Researcher: What is the target, and where does the binder sit on it?

Modeller: It is a GIY-YIG domain-containing protein from Eubacteriales. The binder, a 94-residue minibinder, lays its third and fourth helices against a mostly helical patch. Every structure and outcome here reflects a computed view of the interface, not a laboratory measurement.

Researcher: The target sequence is: MGYWVYLARCGNNTIYTGATTDLLRRVKEHNSGTSRGKGAKYTASHLPVTLAQAWKVGSWSEALRLEHAIKRCLRMEKDQLIMQPERIYKLAERRNLSFSVLEVSQDLINLTD

The starting binder, our first baseline, is: SLLAILEYLASSEISEEDMAAIMAFFQRLLEDAARATEDLDLKARAEELLRVIRAYKEDKNPAIKRILAEILASKMEDDPEFFRFLENFYRRSQ

Computed backbone of the complex, before any changes:
């Protein structure tokens, strides 16, 4: 089980930022809609939700801090993070964030293990 | 008021002692509110905030604890509907 911070695309082409210990479960929760209270209200209104990028960190504290930093980015910077995920290191440096683990995902399908 | 408490939590002037007291206060309030409501969405939103408080309590670094307290305040500010729910619950509990 890992700690993940992710960007997801919604059906209206907006970007959702989240943190989770299980990427596959979380994406499924987003796509389940509001009837079960499992997803976020925003994503439930804008299906389908697909995983666009993710980063692994070493603790929930690290995940929360990175999630917070990414949420505050402009849309253009979020698009850059999706396309060039190694840019996360410059964001962390700018925000003076230290991590025990900060890994760029190379293959999103492998994040389920 | 609950808003005044939240604004103090977010401020640069808050002491470590007051921060700990306020985080304990929000922990109790969120636990009680989550237990009292039948709305699964409100329970999930309370649990999300409780995870931030747990991360705060587990971390030993004062600078990181301060960041986590700021994150709690920010999440409440970003969800005014839930904050209003929490305010109403708090008022009834007095």
């Amino acid at each position: 089980m890992g700690y993940w911070v992710y960007l997801a695309r919604c059906g209206n082409n907006t970007i959702y930022t989240g943190a989770t210990t299980d990427l596959l479960r979380r994406v499924k929760e987003h796509n389940s809609g509001t009837s079960r209270g499992k997803g976020a209200k925003y994503t439930a209104s804008h299906l389908p939700v697909t995983l666009a990028q993710a980063w692994k960190v070493g603790s929930w504290s690290e995940a929360l801090r990175l999630e917070h930093a990414i949420k505050r980015c402009l849309r253009m910077e979020k698009d850059q993070l999706i396309m060039q995920p190694e840019r996360i290191y410059k964001l962390a440096e700018r925000r003076n964030l230290s991590f025990s683990v900060l890994e760029v995902s190379q293959d999103l399908i492998n994040l389920t293990d | 008021s609950l808003l005044a408490i939240l604004e103090y939590l977010a401020s640069s002037e808050i002491s470590e002692e007051d921060m700990a007291a306020i985080m304990a206060f929000f922990q109790r309030l969120l636990e009680d509110a989550a237990r009292a409501t039948e709305d699964l969405d409100l329970k999930a939103r309370a649990e999300e905030l409780l995870r931030v408080i747990r991360a705060y309590k587990e971390d030993k670094n004062p600078a990181i604890k301060r960041i986590l307290a700021e994150i709690l305040a920010s999440k409440m500010e970003d969800d005014p509907e839930f904050f209003r729910f929490l305010e109403n619950f708090y008022r009834r509990s007095q």

What meets what?

Modeller: Binder Arg51, Val52 and Ala55 rest on target Trp60, Leu64 and Ser61, respectively. Binder Ile64, Ile67, Leu68 and Ile71 together cover target Leu64, Arg65 and His68. Salt bridges join binder Lys75 to target Glu67 and binder Glu81 to target Lys41.

Researcher: Would the binder's Leu68Lys variant bind better or worse than the baseline?

Modeller: Far worse, by prediction. Binder Leu68, in helix 4, lies against target Leu64, and with lysine there is no reliable docked arrangement. A charge probably suits this hydrophobic contact poorly.

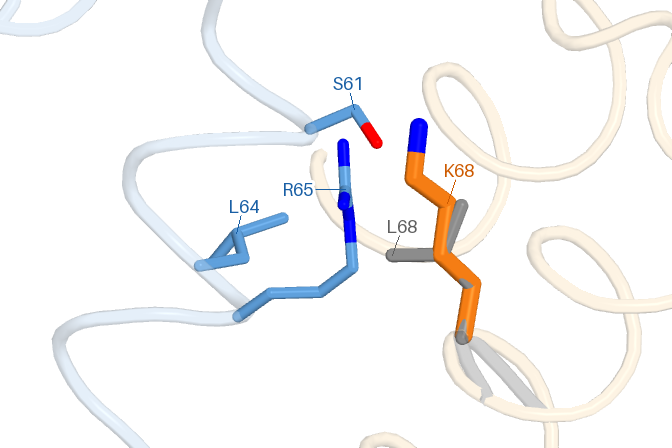
Leu68Lys overlaid on the baseline pose, with the old side chain gray, the new one orange, and target Ser61, Leu64 and Arg65 blue. Here and below, any dashes link polar atoms that lie close in one sampled model; only those that persist from model to model count as bonds in the text.

Researcher: Does Ser1Gly make the binder less effective?

Modeller: No, it is predicted to be about equally effective. Neither residue makes steady target contact from this terminal loop. The baseline keeps serine.

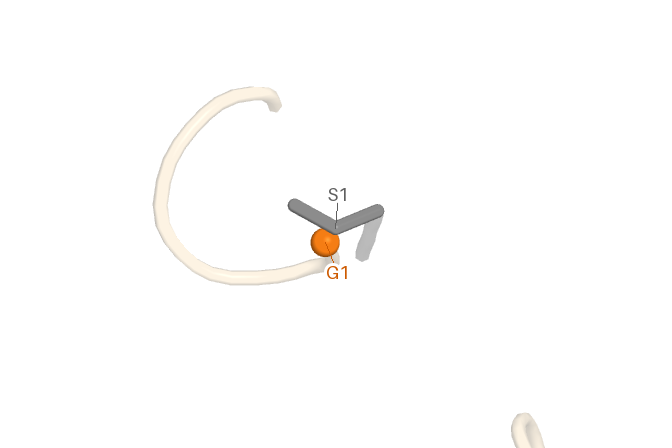
Ser1Gly, with no target residue near enough to draw.

Researcher: Ile67Tyr+Lys75His: good idea or bad for binding?

Modeller: Bad; predicted binding drops sharply. In helix 4, binder Ile67 leans on target Arg65, while binder Lys75 pairs with target Glu67. The variant cannot be placed confidently. Tyrosine adds bulk and histidine is mostly uncharged, so either could be responsible.

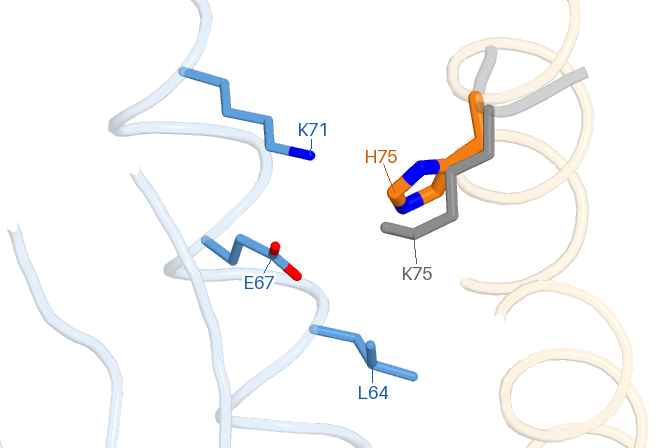
Lys75His beside target Leu64, Glu67 and Lys71.

Researcher: Would Ile71Lys bind better or worse?

Modeller: Much worse, as modelled. Binder Ile71, in helix 4, spans target Leu64, Arg65 and His68, and the variant finds no convincing fit. Lysine probably spoils a nonpolar contact while bringing positive charge near the target's arginine.

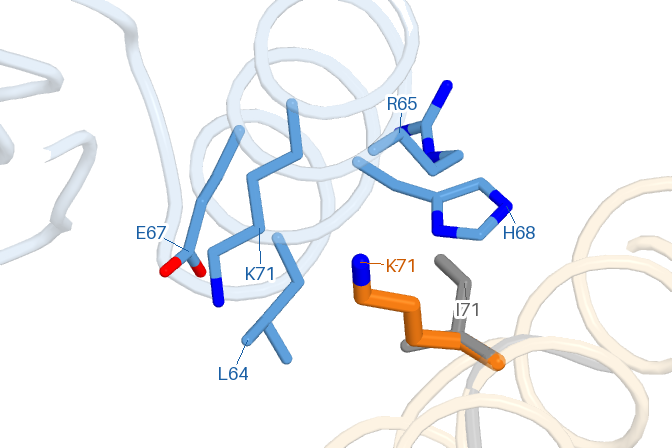
Ile71Lys overlaid on the baseline pose, with target Leu64, Arg65, Glu67, His68 and Lys71.

Researcher: Does Ala44Lys+Ile71Gln weaken the binder?

Modeller: Yes, greatly, in the prediction, and its placement becomes uncertain. Binder Ala44, in helix 3, has no steady contact to lose. That casts suspicion on the polar replacement for Ile71, though this pair cannot separate the two.

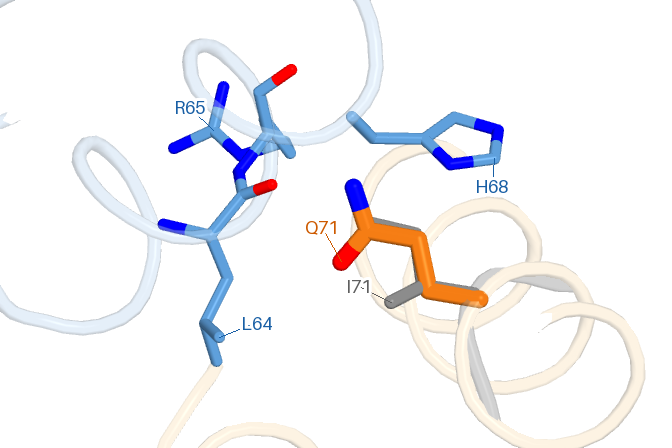
Ile71Gln overlaid on the baseline pose, with target Leu64, Arg65 and His68.

Researcher: Is Asp59His a good idea or a bad one?

Modeller: Bad; expected binding falls steeply. Binder Asp59, in a loop, only grazes target Ser61, yet histidine leaves the docking unresolved. That faint contact doesn't explain the loss, though removing a negative charge near target Arg65 may matter.

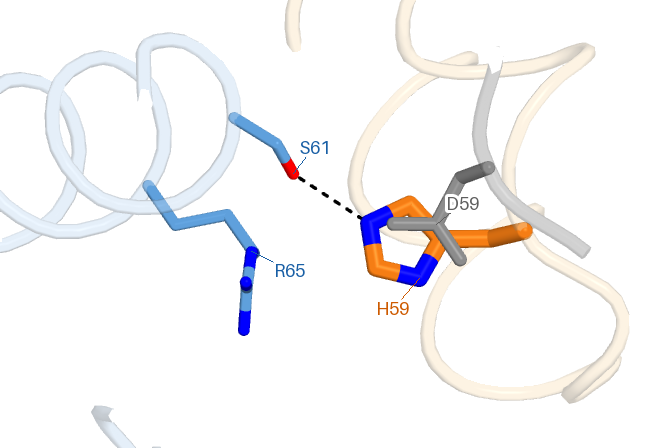
Asp59His beside target Ser61 and Arg65.

Researcher: How would Ile64Leu compare with the baseline?

Modeller: It is predicted to bind far worse. Binder Ile64, in helix 4, rests against target Arg65, and leucine yields no dependable complex. The two are similarly hydrophobic, so their different branching may be the cause.

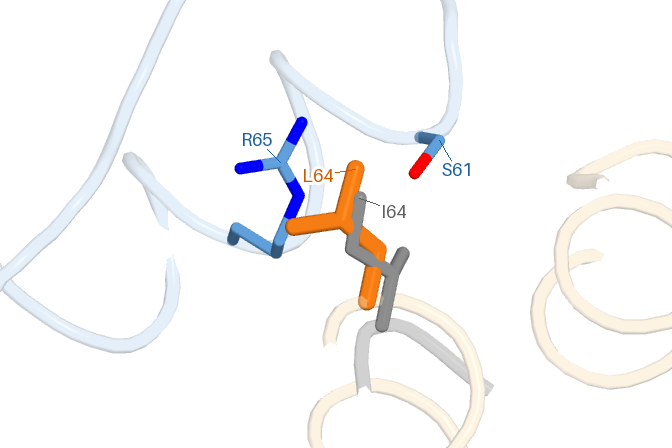
Ile64Leu beside target Ser61 and Arg65.

Researcher: Does Arg45Lys+Ile71Ala make binding less effective?

Modeller: Yes, far less, as computed, with no settled binding position. In helix 3, lysine keeps the positive charge that binder Arg45 holds near target Lys41. Alanine removes most of the side chain covering target Leu64, Arg65 and His68, a plausible but unisolated cause.

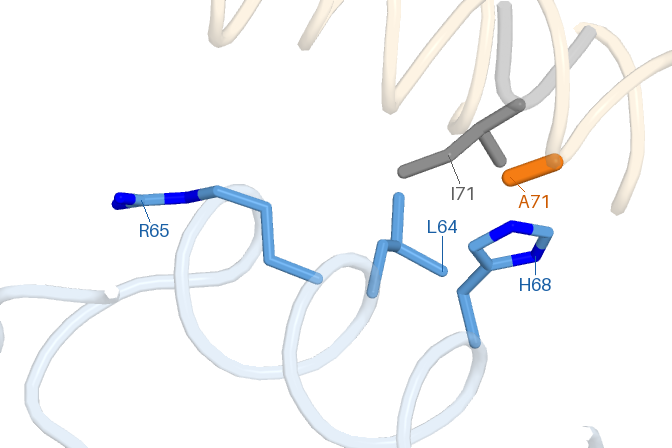
Ile71Ala beside target Leu64, Arg65 and His68.

Researcher: Ile71Gln by itself: good or bad?

Modeller: Bad; predicted binding plunges, and no trustworthy arrangement replaces the isoleucine's packing. Glutamine therefore does the damage even without Ala44Lys, perhaps because its amide suits the surface around target Leu64 poorly.

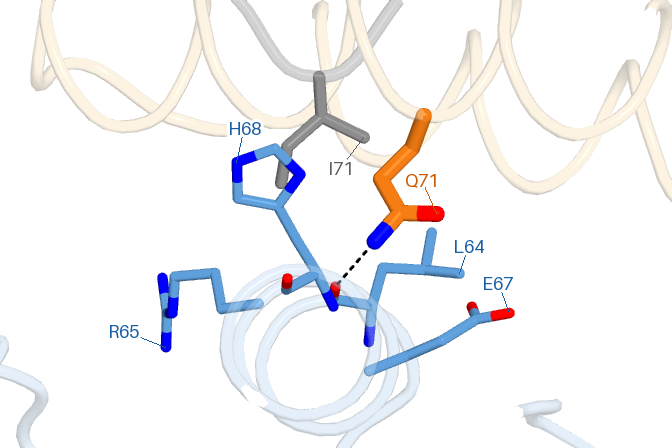
Ile71Gln beside target Leu64, Arg65, Glu67 and His68.

Researcher: Would Ala55Ser+Pro80Glu bind better or worse?

Modeller: Far worse, by prediction, with no clear docking. Binder Ala55, in helix 3, sits against target Ser61, while Pro80, in helix 5, has no steady contact. Either a new hydroxyl at the interface or altered backbone preferences could be responsible.

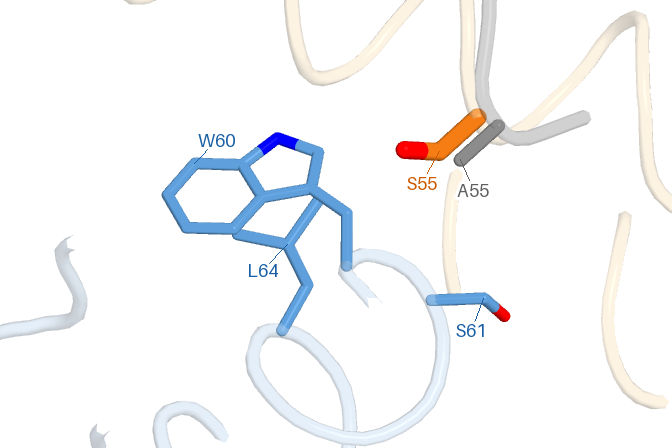
Ala55Ser beside target Trp60, Ser61 and Leu64.

Researcher: Does Arg51Thr make the binder less effective?

Modeller: No, it is predicted to be far more effective. Binder Arg51, in helix 3, lies against target Trp60; threonine keeps that contact and adds a hydrogen bond. Binder Ala44 and Arg45 now meet target Arg36 and Gly37, and binder Glu48 hydrogen-bonds to the backbone of target Lys38, although binder Glu81 loses its salt bridge. The shorter side chain may let helix 3 settle closer. This becomes the baseline.

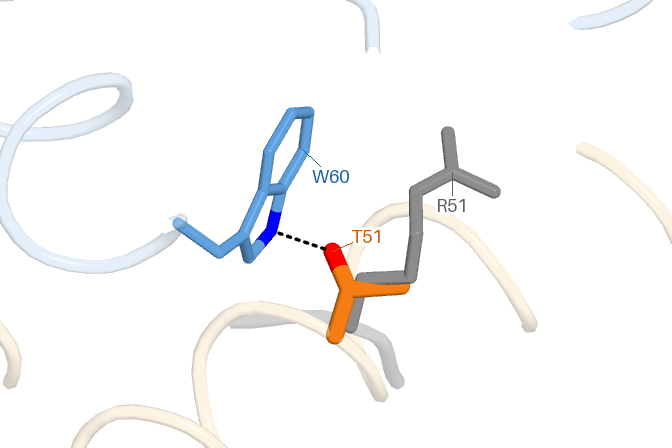
Arg51Thr beside target Trp60.

Researcher: Is Ile64Asn good or bad for binding?

Modeller: Good; predicted affinity rises. Asparagine still rests on target Arg65 and now hydrogen-bonds to it. Binder Asp59 gains a hydrogen bond to target Ser61 and binder Ala55 reaches target Trp60, while binder Thr51 loses its hydrogen bond. An amide can accept a bond from arginine, which may explain its advantage over isoleucine and leucine. It joins Arg51Thr in the baseline.

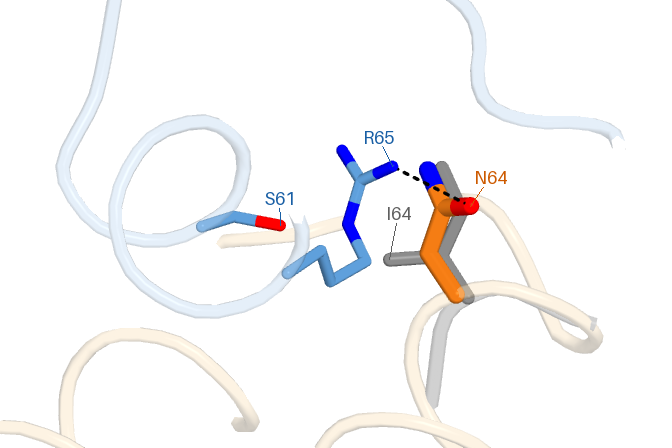
Ile64Asn beside target Ser61 and Arg65.

Researcher: Would Ile71Thr bind better or worse than that baseline?

Modeller: Worse, as modelled. Where isoleucine covers target Leu64, Arg65 and His68, threonine only brushes the leucine and histidine. Binder Thr51 and Glu81 regain their polar contacts, but binder Glu48 loses its hold on target Gly37 and Lys38, and binder Arg45 nears the like charge of target Lys41. A smaller, more polar side chain probably packs less well here.

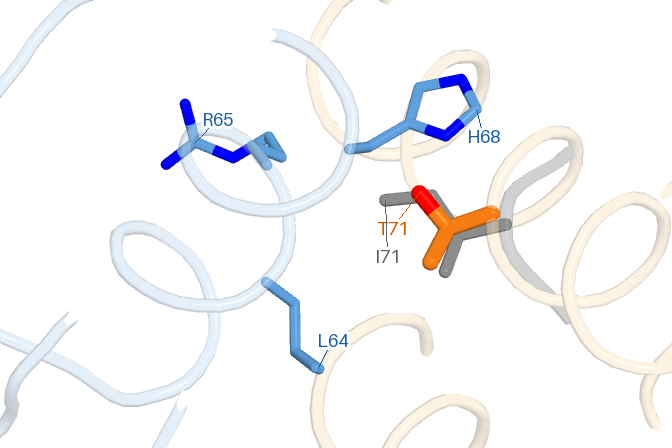
Ile71Thr beside target Leu64, Arg65 and His68.

Researcher: Does Ala34Gly+Ala55Val weaken binding?

Modeller: Yes, in the prediction. Valine keeps alanine's contacts with target Trp60 and Ser61 and adds target Leu64, and binder Glu81 recovers its salt bridge. However, binder Arg45 and Glu48 lose contacts at target Gly37 and Lys38. Position 34 has no steady contact either way. Valine may displace helix 3, or glycine may loosen helix 2.

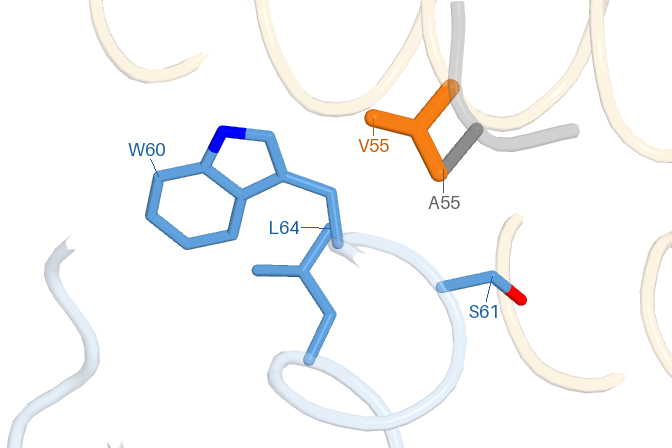
Ala55Val beside target Trp60, Ser61 and Leu64.

Researcher: Leu68Phe: good idea or bad?

Modeller: Bad; computed binding drops a long way. Phenylalanine touches target Ser61, Leu64 and Arg65, just as leucine does in this baseline. Binder Thr51 regains its hydrogen bond, but binder Glu48, Ala55 and Asp59 lose packing against target Gly37, Trp60 and Ser61, respectively. The larger ring may wedge the surfaces apart.

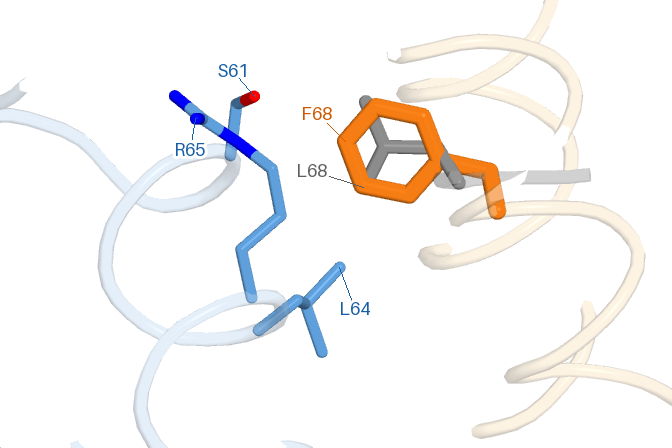
Leu68Phe beside target Ser61, Leu64 and Arg65.

Researcher: Would Arg45Ser+Ile71Val bind better or worse?

Modeller: Better, by prediction. Serine only skims target Gly37 and Lys38, where arginine rests on the glycine, and valine keeps just target His68 of isoleucine's partners. Elsewhere, binder Asp41 gains a salt bridge to target Arg36 and contact with target Lys41, and binder Thr51 again hydrogen-bonds to target Trp60, although binder Glu48 and Ala55 give up contacts.

Removing a positive charge may ease the approach to this basic patch, while valine keeps position 71 branched and nonpolar. Neither substitution can be credited alone, and both enter the baseline.

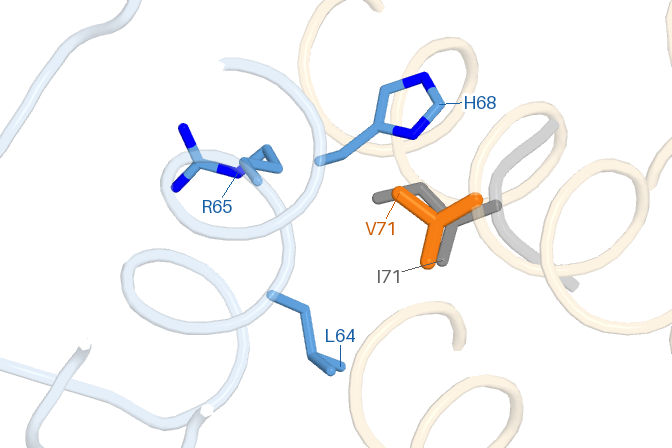
Ile71Val beside target Leu64, Arg65 and His68.

Researcher: Does Ser74Asn make the binder less effective?

Modeller: Yes, much less, as modelled. Binder Ser74, in helix 4, scarcely reaches target His68, and the variant has no reliable placement. The contacts don't explain so large a loss.

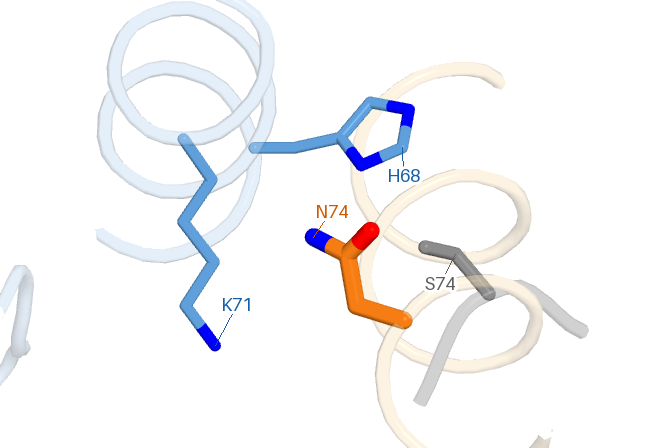
Ser74Asn overlaid on the baseline pose, with target His68 and Lys71.

Researcher: Is Ile67Glu a good idea or a bad one?

Modeller: Bad; predicted binding falls heavily. Binder Ile67 lies along target Arg65, and although glutamate could in principle pair with arginine, no convincing complex emerges. This position may need compact, nonpolar packing against the arginine's side chain.

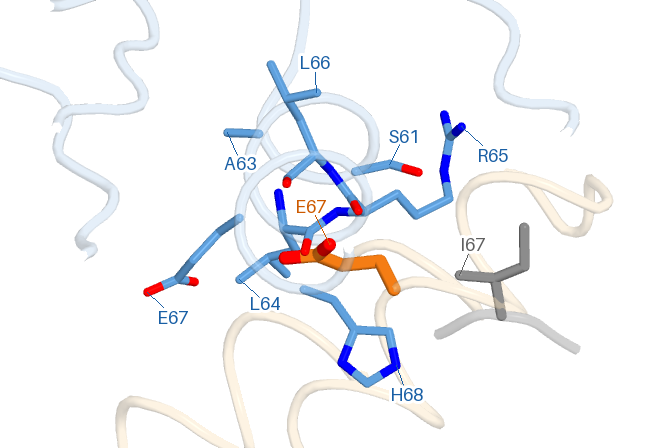
Ile67Glu overlaid on the baseline pose, with target residues including Ser61, Leu64, Arg65 and His68.

Researcher: Which design is best overall?

Modeller: The one carrying Arg45Ser+Arg51Thr+Ile64Asn+Ile71Val, which has a confidently modelled interface and is predicted to bind far better than the start. Its sequence is: SLLAILEYLASSEISEEDMAAIMAFFQRLLEDAARATEDLDLKASAEELLTVIRAYKEDKNPANKRILAEVLASKMEDDPEFFRFLENFYRRSQ

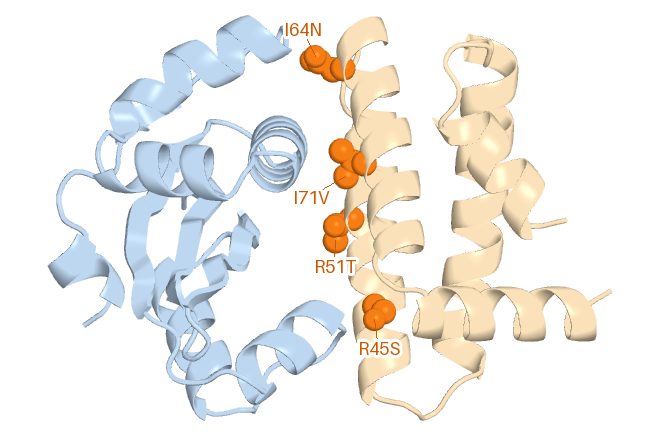
The whole final complex, with the target pale blue, the binder pale orange, and side chains that differ from the start as orange spheres.

Researcher: What does this target want from a binder?

Modeller: The predictions favor a closely fitted aliphatic centre: binder Val52, Ile67, Leu68 and valine or isoleucine at 71, covering target Leu64, Arg65 and His68, with a small Ala55 against target Ser61.

Around it, they favor short polar partners: binder Thr51 for target Trp60, binder Asn64 for target Arg65, and binder Asp59 for target Ser61 and Arg65. Complementary charges complete the interface, with binder Asp41 meeting target Arg36 and Lys41, and binder Lys75 meeting target Glu67. Serine at binder position 45 is favored in combination with Val71.

They disfavor charge at binder positions 67, 68 and 71, polar residues at 71, phenylalanine at 68, leucine at 64, histidine at 59 and asparagine at 74. Even a conservative swap, or a change at a faint contact, can cost much of the predicted binding, so shape deserves as much attention as chemistry.